Student: The target is a DUF4286 family protein from Steroidobacteraceae: MSEQKYFYIVLSNAAEGCDDEFNDWYTNQHVVDVLKVDGVIAAQRFRLAPEQRRDPPFPYRYLTIYEVMAGAARHVMDTLRRDSGSLVMPVSDTFQRDHIALVFDPITPRRVASDVRGAA

The starting nanobody, numbered sequentially, is: DVQLVESGGGLVQPGGSLRLSCAASGRTVSTLSMGWFRQAPGKEREFVVAILRNGMTLDAVSLEGRFTISRDNAKNTVYLQINSLRPEDTAVYYCASADLSGPGGIKEPDGYDYWGQGTLVTVSS

Predicted starting complex, target first:
Amino acid sequence: MSEQKYFYIVLSNAAEGCDDEFNDWYTNQHVVDVLKVDGVIAAQRFRLAPEQRRDPPFPYRYLTIYEVMAGAARHVMDTLRRDSGSLVMPVSDTFQRDHIALVFDPITPRRVASDVRGAA
Amino acid sequence: DVQLVESGGGLVQPGGSLRLSCAASGRTVSTLSMGWFRQAPGKEREFVVAILRNGMTLDAVSLEGRFTISRDNAKNTVYLQINSLRPEDTAVYYCASADLSGPGGIKEPDGYDYWGQGTLVTVSS
């Protein structure tokens, strides 16, 4: 049996004109620091794609998704609050204050298109 | 070339509230990261709360959200609001500033370039 994982998502923006510095810190330092926290399984960063279903405005240009062991979610969240801004997890002031950080549990298995296309 | 002057300390009763001020000169507070630290007798200087240039705030988890920082750019001042005061909050409170251009240890005293002389808060037992 495997432990179910949660998904911790962060929708964010860089400070005006600071995307290069923000992305460098986030990709090369912050994600690495978060991955070192016990219970964090994986991380991936994304940028808002040009192809959207709806018209602008779009309030966030960046997304990070972390996979977290469900049994460790409280520990991970507490650790992030404790360590953010310390030497082990420095915070860049290019990371805008207005961001969304939420944890989700999956309510379905992961489904793939081949599962339904192959169902005859 | 940044000078910081804390004020507002004094004797307070447990459960009370207090607001400390840190008046800055030499630089505009909005161009600096600003932090509050405290030092009780015989203990090391301890991080309390900070505000980054972008307005984001960080606090010490052990203080249970009782400490809030704010910034008044017009008065070039940052404030520390202390609620639900306890005798263990008795300490000298220091304001500090840093000209951080990138990621740094904002919760660490070594991350700050300029310090005030401190203001004493005494919470009666």

Tutor: Every structure and binding outcome here is computed from models of the complex rather than measured.

Student: Would the K107E variant bind the target more weakly than the starting design, or more strongly?

Tutor: More weakly, the predictions say. Lys107 in the binder's CDR3 hydrogen-bonds to the backbone of target Arg81, Arg82, Ser84 and Gly85, where a helix gives way to a loop. The variant has no reliable placement. Backbone carbonyls there probably suit a positive hydrogen-bond donor, which glutamate is not.

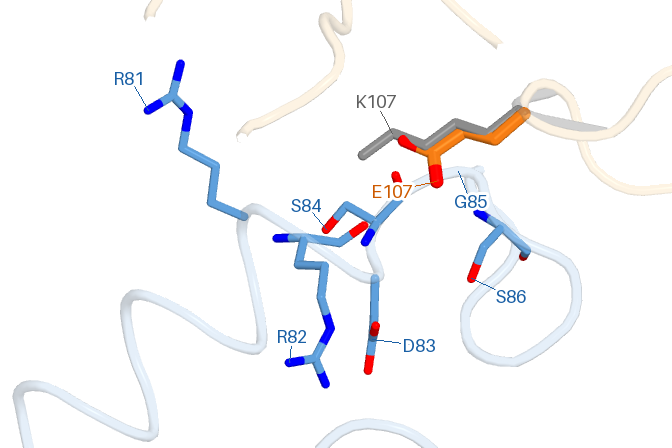
K107E overlaid on the earlier pose, with the old side chain gray, the new one orange and target Arg81 through Ser86 blue. Dashes in these pictures mark polar contacts in a single prediction; the text counts only contacts that most of the models share.

Student: Is binding enhanced by M56Y?

Tutor: No, predicted binding is diminished. Met56 in CDR2 rests against target Phe95, and with tyrosine the docking becomes uncertain. A flexible methionine may fit where a rigid ring cannot.

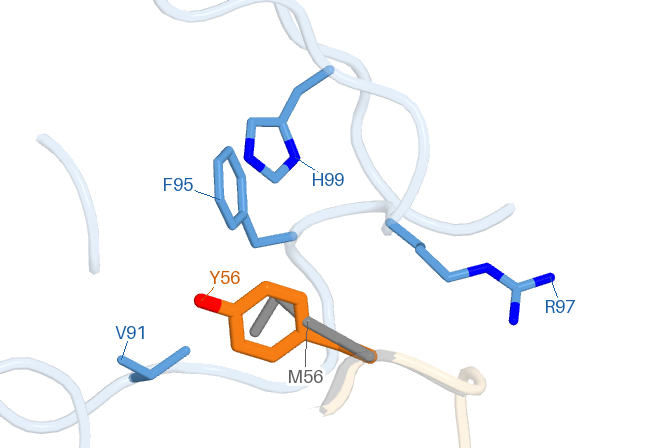
M56Y overlaid on the earlier pose, with target Val91, Phe95, Arg97 and His99.

Student: Will G55Y let the binder engage the target more strongly?

Tutor: No, less strongly, as modelled. The backbone of Gly55 in CDR2 hydrogen-bonds to target Arg97. The variant finds no convincing position, perhaps because the ring is too bulky here.

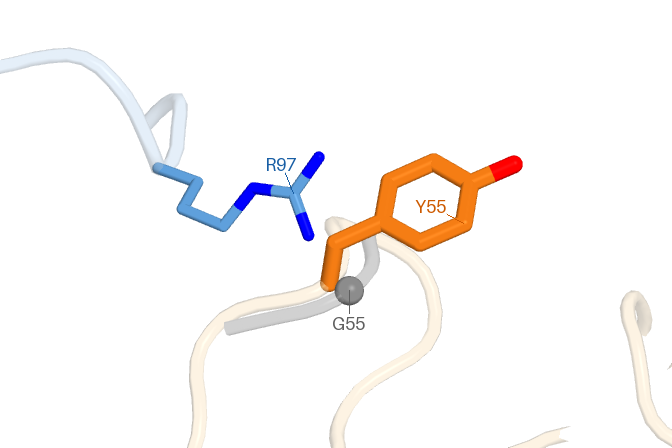
G55Y on the earlier pose, beside target Arg97.

Student: What's the binding verdict on K107R?

Tutor: Unfavorable: weaker predicted binding, with no dependable structure of the complex. Arginine keeps the positive charge, so charge alone seems insufficient. Lysine's compact tip may fit the target backbone around Arg81, Arg82 and Ser84 better than a broad, flat guanidinium group.

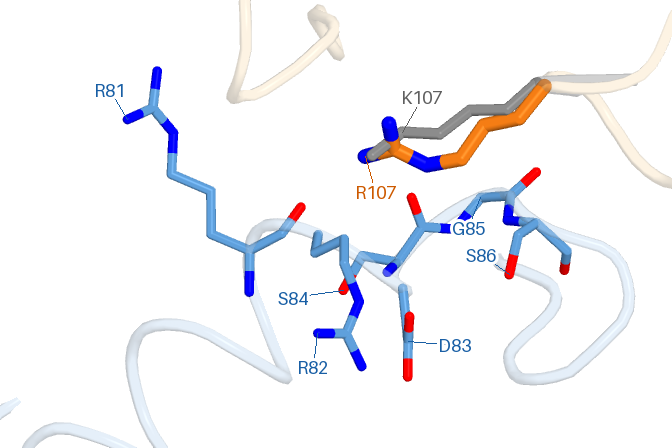
K107R on the earlier pose, with target Arg81 through Ser86.

Student: Does G105S strengthen or weaken the complex?

Tutor: It strengthens the modelled complex greatly, and this variant becomes the running best. Like the glycine, Ser105 in CDR3 only grazes target Gly85, Ser86 and Leu87, now brushing Pro90 too, which hardly explains the gain. Elsewhere, binder Met56 picks up target Arg97, binder Leu58 reaches target Ser84, and binder Pro103 trades target Ser92 for Gln29. Replacing a flexible glycine may settle the loop into a useful shape.

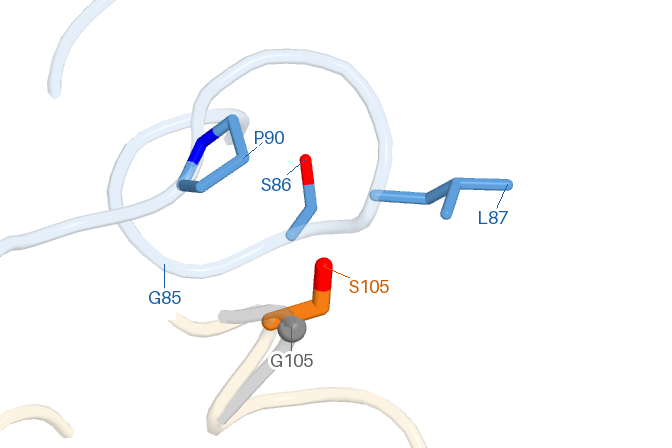
G105S with target Gly85, Ser86, Leu87 and Pro90.

Student: Does the K107N/E108L variant outperform the running best in binding?

Tutor: No, it is predicted to underperform badly. Binder Lys107 supplies its backbone hydrogen bonds, while neighboring Glu108 lies against target Ser86 and Leu87 and hydrogen-bonds to the latter's backbone. The variant cannot be placed reliably. Asparagine may be too short to stand in for lysine, but the two effects cannot be separated.

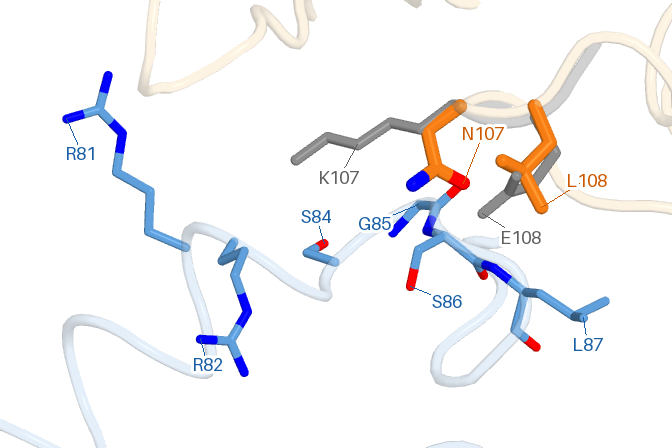
K107N/E108L on the earlier pose, with target Arg81, Arg82 and Ser84 through Leu87.

Student: Would D59N bind more weakly than the running best, or more strongly?

Tutor: Far more weakly, by prediction. Asp59 in CDR2 forms a salt bridge with target Arg81, and asparagine leaves the docking unresolved. The two side chains are similar in size, which points to the negative charge as what matters.

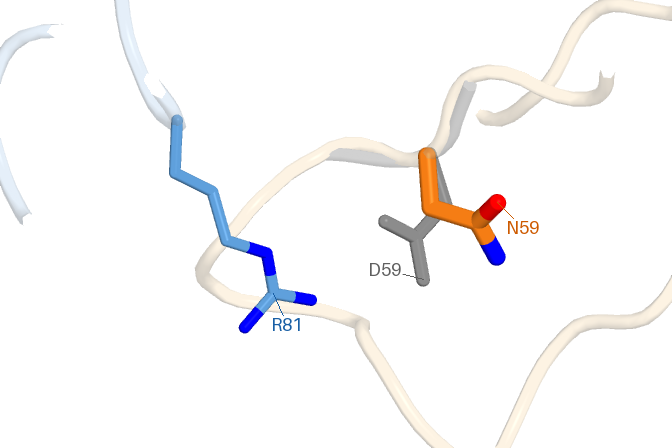
D59N on the earlier pose, beside target Arg81.

Student: Is binding enhanced by G55D/S105N?

Tutor: No, it is essentially unaltered in the models, so the running best stays. Binder Asp55 only skims target Arg97, as glycine does in the running best. Binder Asn105 sits more closely against target Ser86 and Leu87, and binder Lys107 regains contact with that serine, without net benefit.

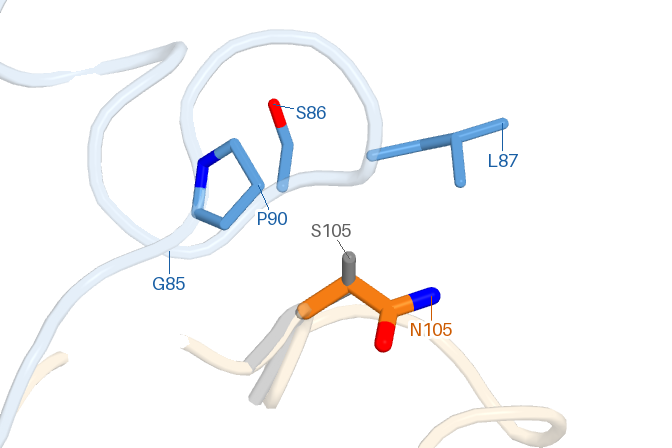
S105N with target Gly85, Ser86, Leu87 and Pro90.

Student: Will P103G/S105K let the binder engage the target more strongly?

Tutor: No, about as strongly, the predictions suggest, and neither replacement is kept. Pro103 in CDR3 leans on the target's helical Trp25 and Gln29, whereas glycine merely brushes target Pro90 and Val91. Binder Lys105 settles against target Leu87. A loss and a gain may cancel, or both may be minor.

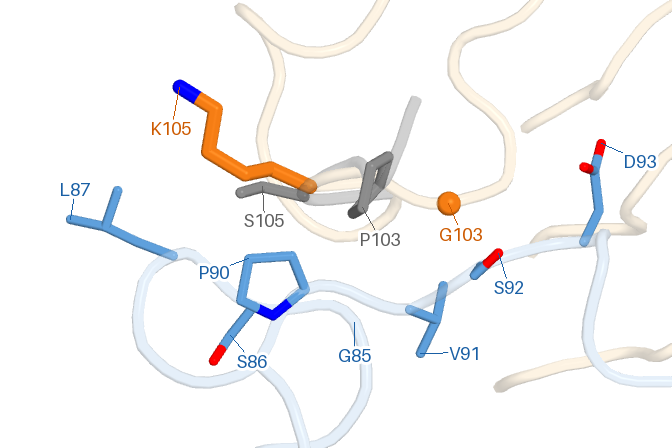
P103G/S105K with target Gly85 through Leu87 and Pro90 through Asp93.

Student: What's the binding verdict on D59L?

Tutor: Unfavorable: much weaker computed binding, and no trustworthy placement. Leucine cannot form the salt bridge to target Arg81. A polar and a nonpolar neutral replacement both fare poorly, reinforcing the case for charge.

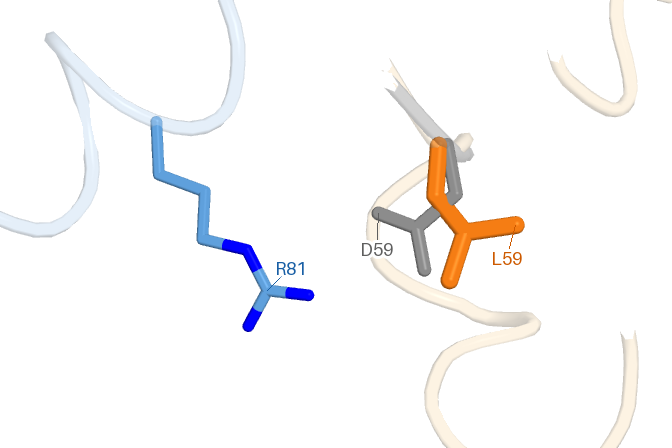
D59L on the earlier pose, beside target Arg81.

Student: Does N54Q/G102W strengthen or weaken the complex?

Tutor: It is predicted to weaken it severely. Asn54 in CDR2 hydrogen-bonds to the backbone of target Asp93 and Phe95, while Gly102 in CDR3 lightly touches target Glu21 and Val91. The variant's arrangement is uncertain. Glutamine could disturb those bonds or tryptophan could crowd the interface; this pair cannot tell us which.

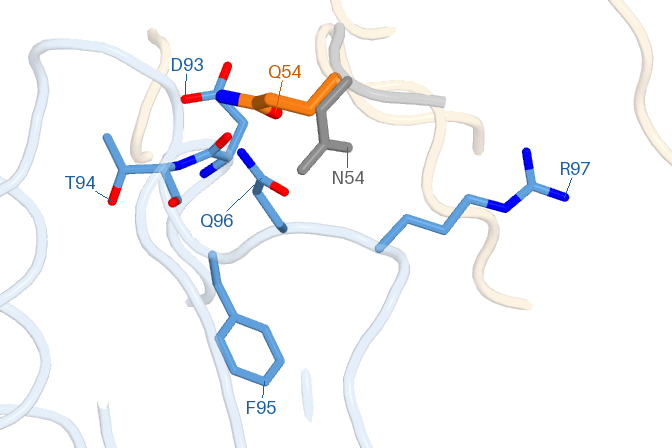
N54Q on the earlier pose, with target Asp93 through Arg97.

Student: Does L52V outperform the running best?

Tutor: No, it falls far short in predicted binding. Leu52 in CDR2 nestles against target Val91 and Asp93, and the variant has no clear binding mode. Valine is also hydrophobic, but being shorter and branched nearer the backbone, it may not reach them.

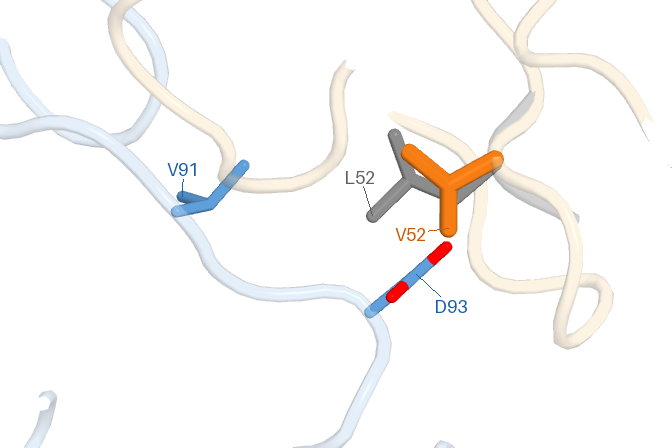
L52V on the earlier pose, with target Val91 and Asp93.

Student: Would S101P/K107I bind more weakly than the running best, or more strongly?

Tutor: Much more weakly, according to the models, which cannot dock it convincingly. Ser101 in CDR3 makes no consistent target contact, though proline could distort its loop. Isoleucine's side chain cannot donate lysine's hydrogen bonds to the target backbone. That fits the other Lys107 variants, but either replacement could contribute.

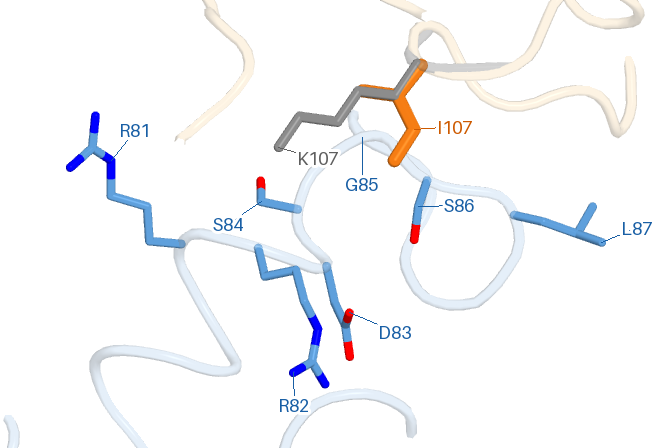
K107I on the earlier pose, with target Arg81 through Leu87.

Student: Is binding enhanced by P103Y/E108I?

Tutor: Yes, predicted binding is enhanced, making this the running best. Binder Tyr103 keeps proline's contacts with target Trp25 and Gln29, adds Pro90 and Ser92, and hydrogen-bonds to Gln29. Binder Ile108 gives up glutamate's hydrogen bond and its contact with target Ser86, but offers target Leu87 a hydrophobic partner. Nearby, the backbone of binder Gly102 gains hydrogen bonds to target Glu21 and Ser92, and binder Ser105 gains one to the backbone of target Ser86, while binder Ile106 loses its packing against target Gly85. Both replacements look chemically suitable, and neither can take sole credit.

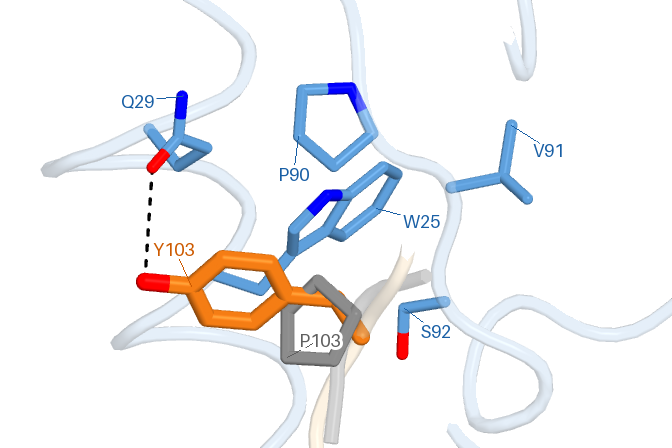
P103Y with target Trp25, Gln29 and Pro90 through Ser92.

Student: Will N54Q alone let the binder engage the target more strongly?

Tutor: Yes, more strongly in the predictions, so it is carried forward. Binder Gln54 exchanges asparagine's hydrogen bonds for contact with target Ala15, Thr94, Phe95 and Gln96, probably through its longer reach. Binder Leu100 now meets target Asp93, although binder Asp99 brings a like charge near that residue. This casts suspicion on G102W in the earlier pair, though the binder's CDR3 has also changed since then.

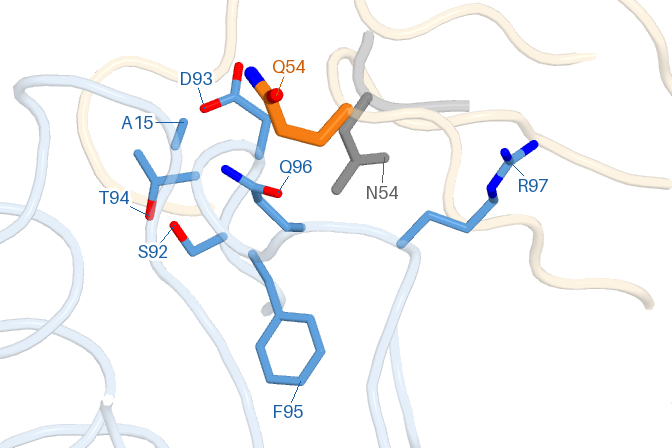
N54Q with target Ala15 and Ser92 through Arg97.

Student: Which design is best overall?

Tutor: The one carrying N54Q/P103Y/G105S/E108I, which has a confidently modelled interface and is predicted to bind far better than the start: DVQLVESGGGLVQPGGSLRLSCAASGRTVSTLSMGWFRQAPGKEREFVVAILRQGMTLDAVSLEGRFTISRDNAKNTVYLQINSLRPEDTAVYYCASADLSGYGSIKIPDGYDYWGQGTLVTVSS

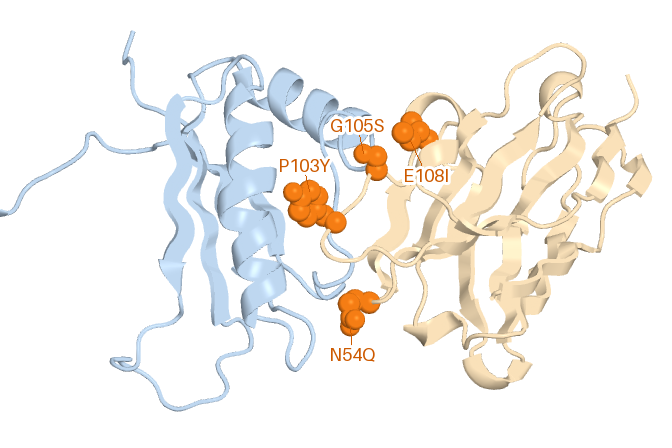
The whole final complex, with the target pale blue, the binder pale orange and the side chains that differ from the start as orange spheres.

Student: What does this target want from a binder?

Tutor: Around target Arg81 through Gly85, the predictions favor two charged binder residues: Asp59 for the salt bridge and Lys107 for hydrogen bonds to the backbone. Along the target loop from Val91 to Gln96, they favor the reach of binder Leu52, Gln54 and Met56. Binder Arg53 pairs with target Asp93 there, though no variant tests it.

In CDR3 they favor serine over glycine at 105 and, taken together, an aromatic hydrogen-bonding Tyr103 against target Trp25 and Gln29 with a hydrophobic Ile108 against target Leu87.

They disfavor neutralizing binder Asp59, replacing Lys107 even with arginine, shortening Leu52, and putting tyrosine at 55 or 56. Tryptophan at binder position 102 is probably best avoided too.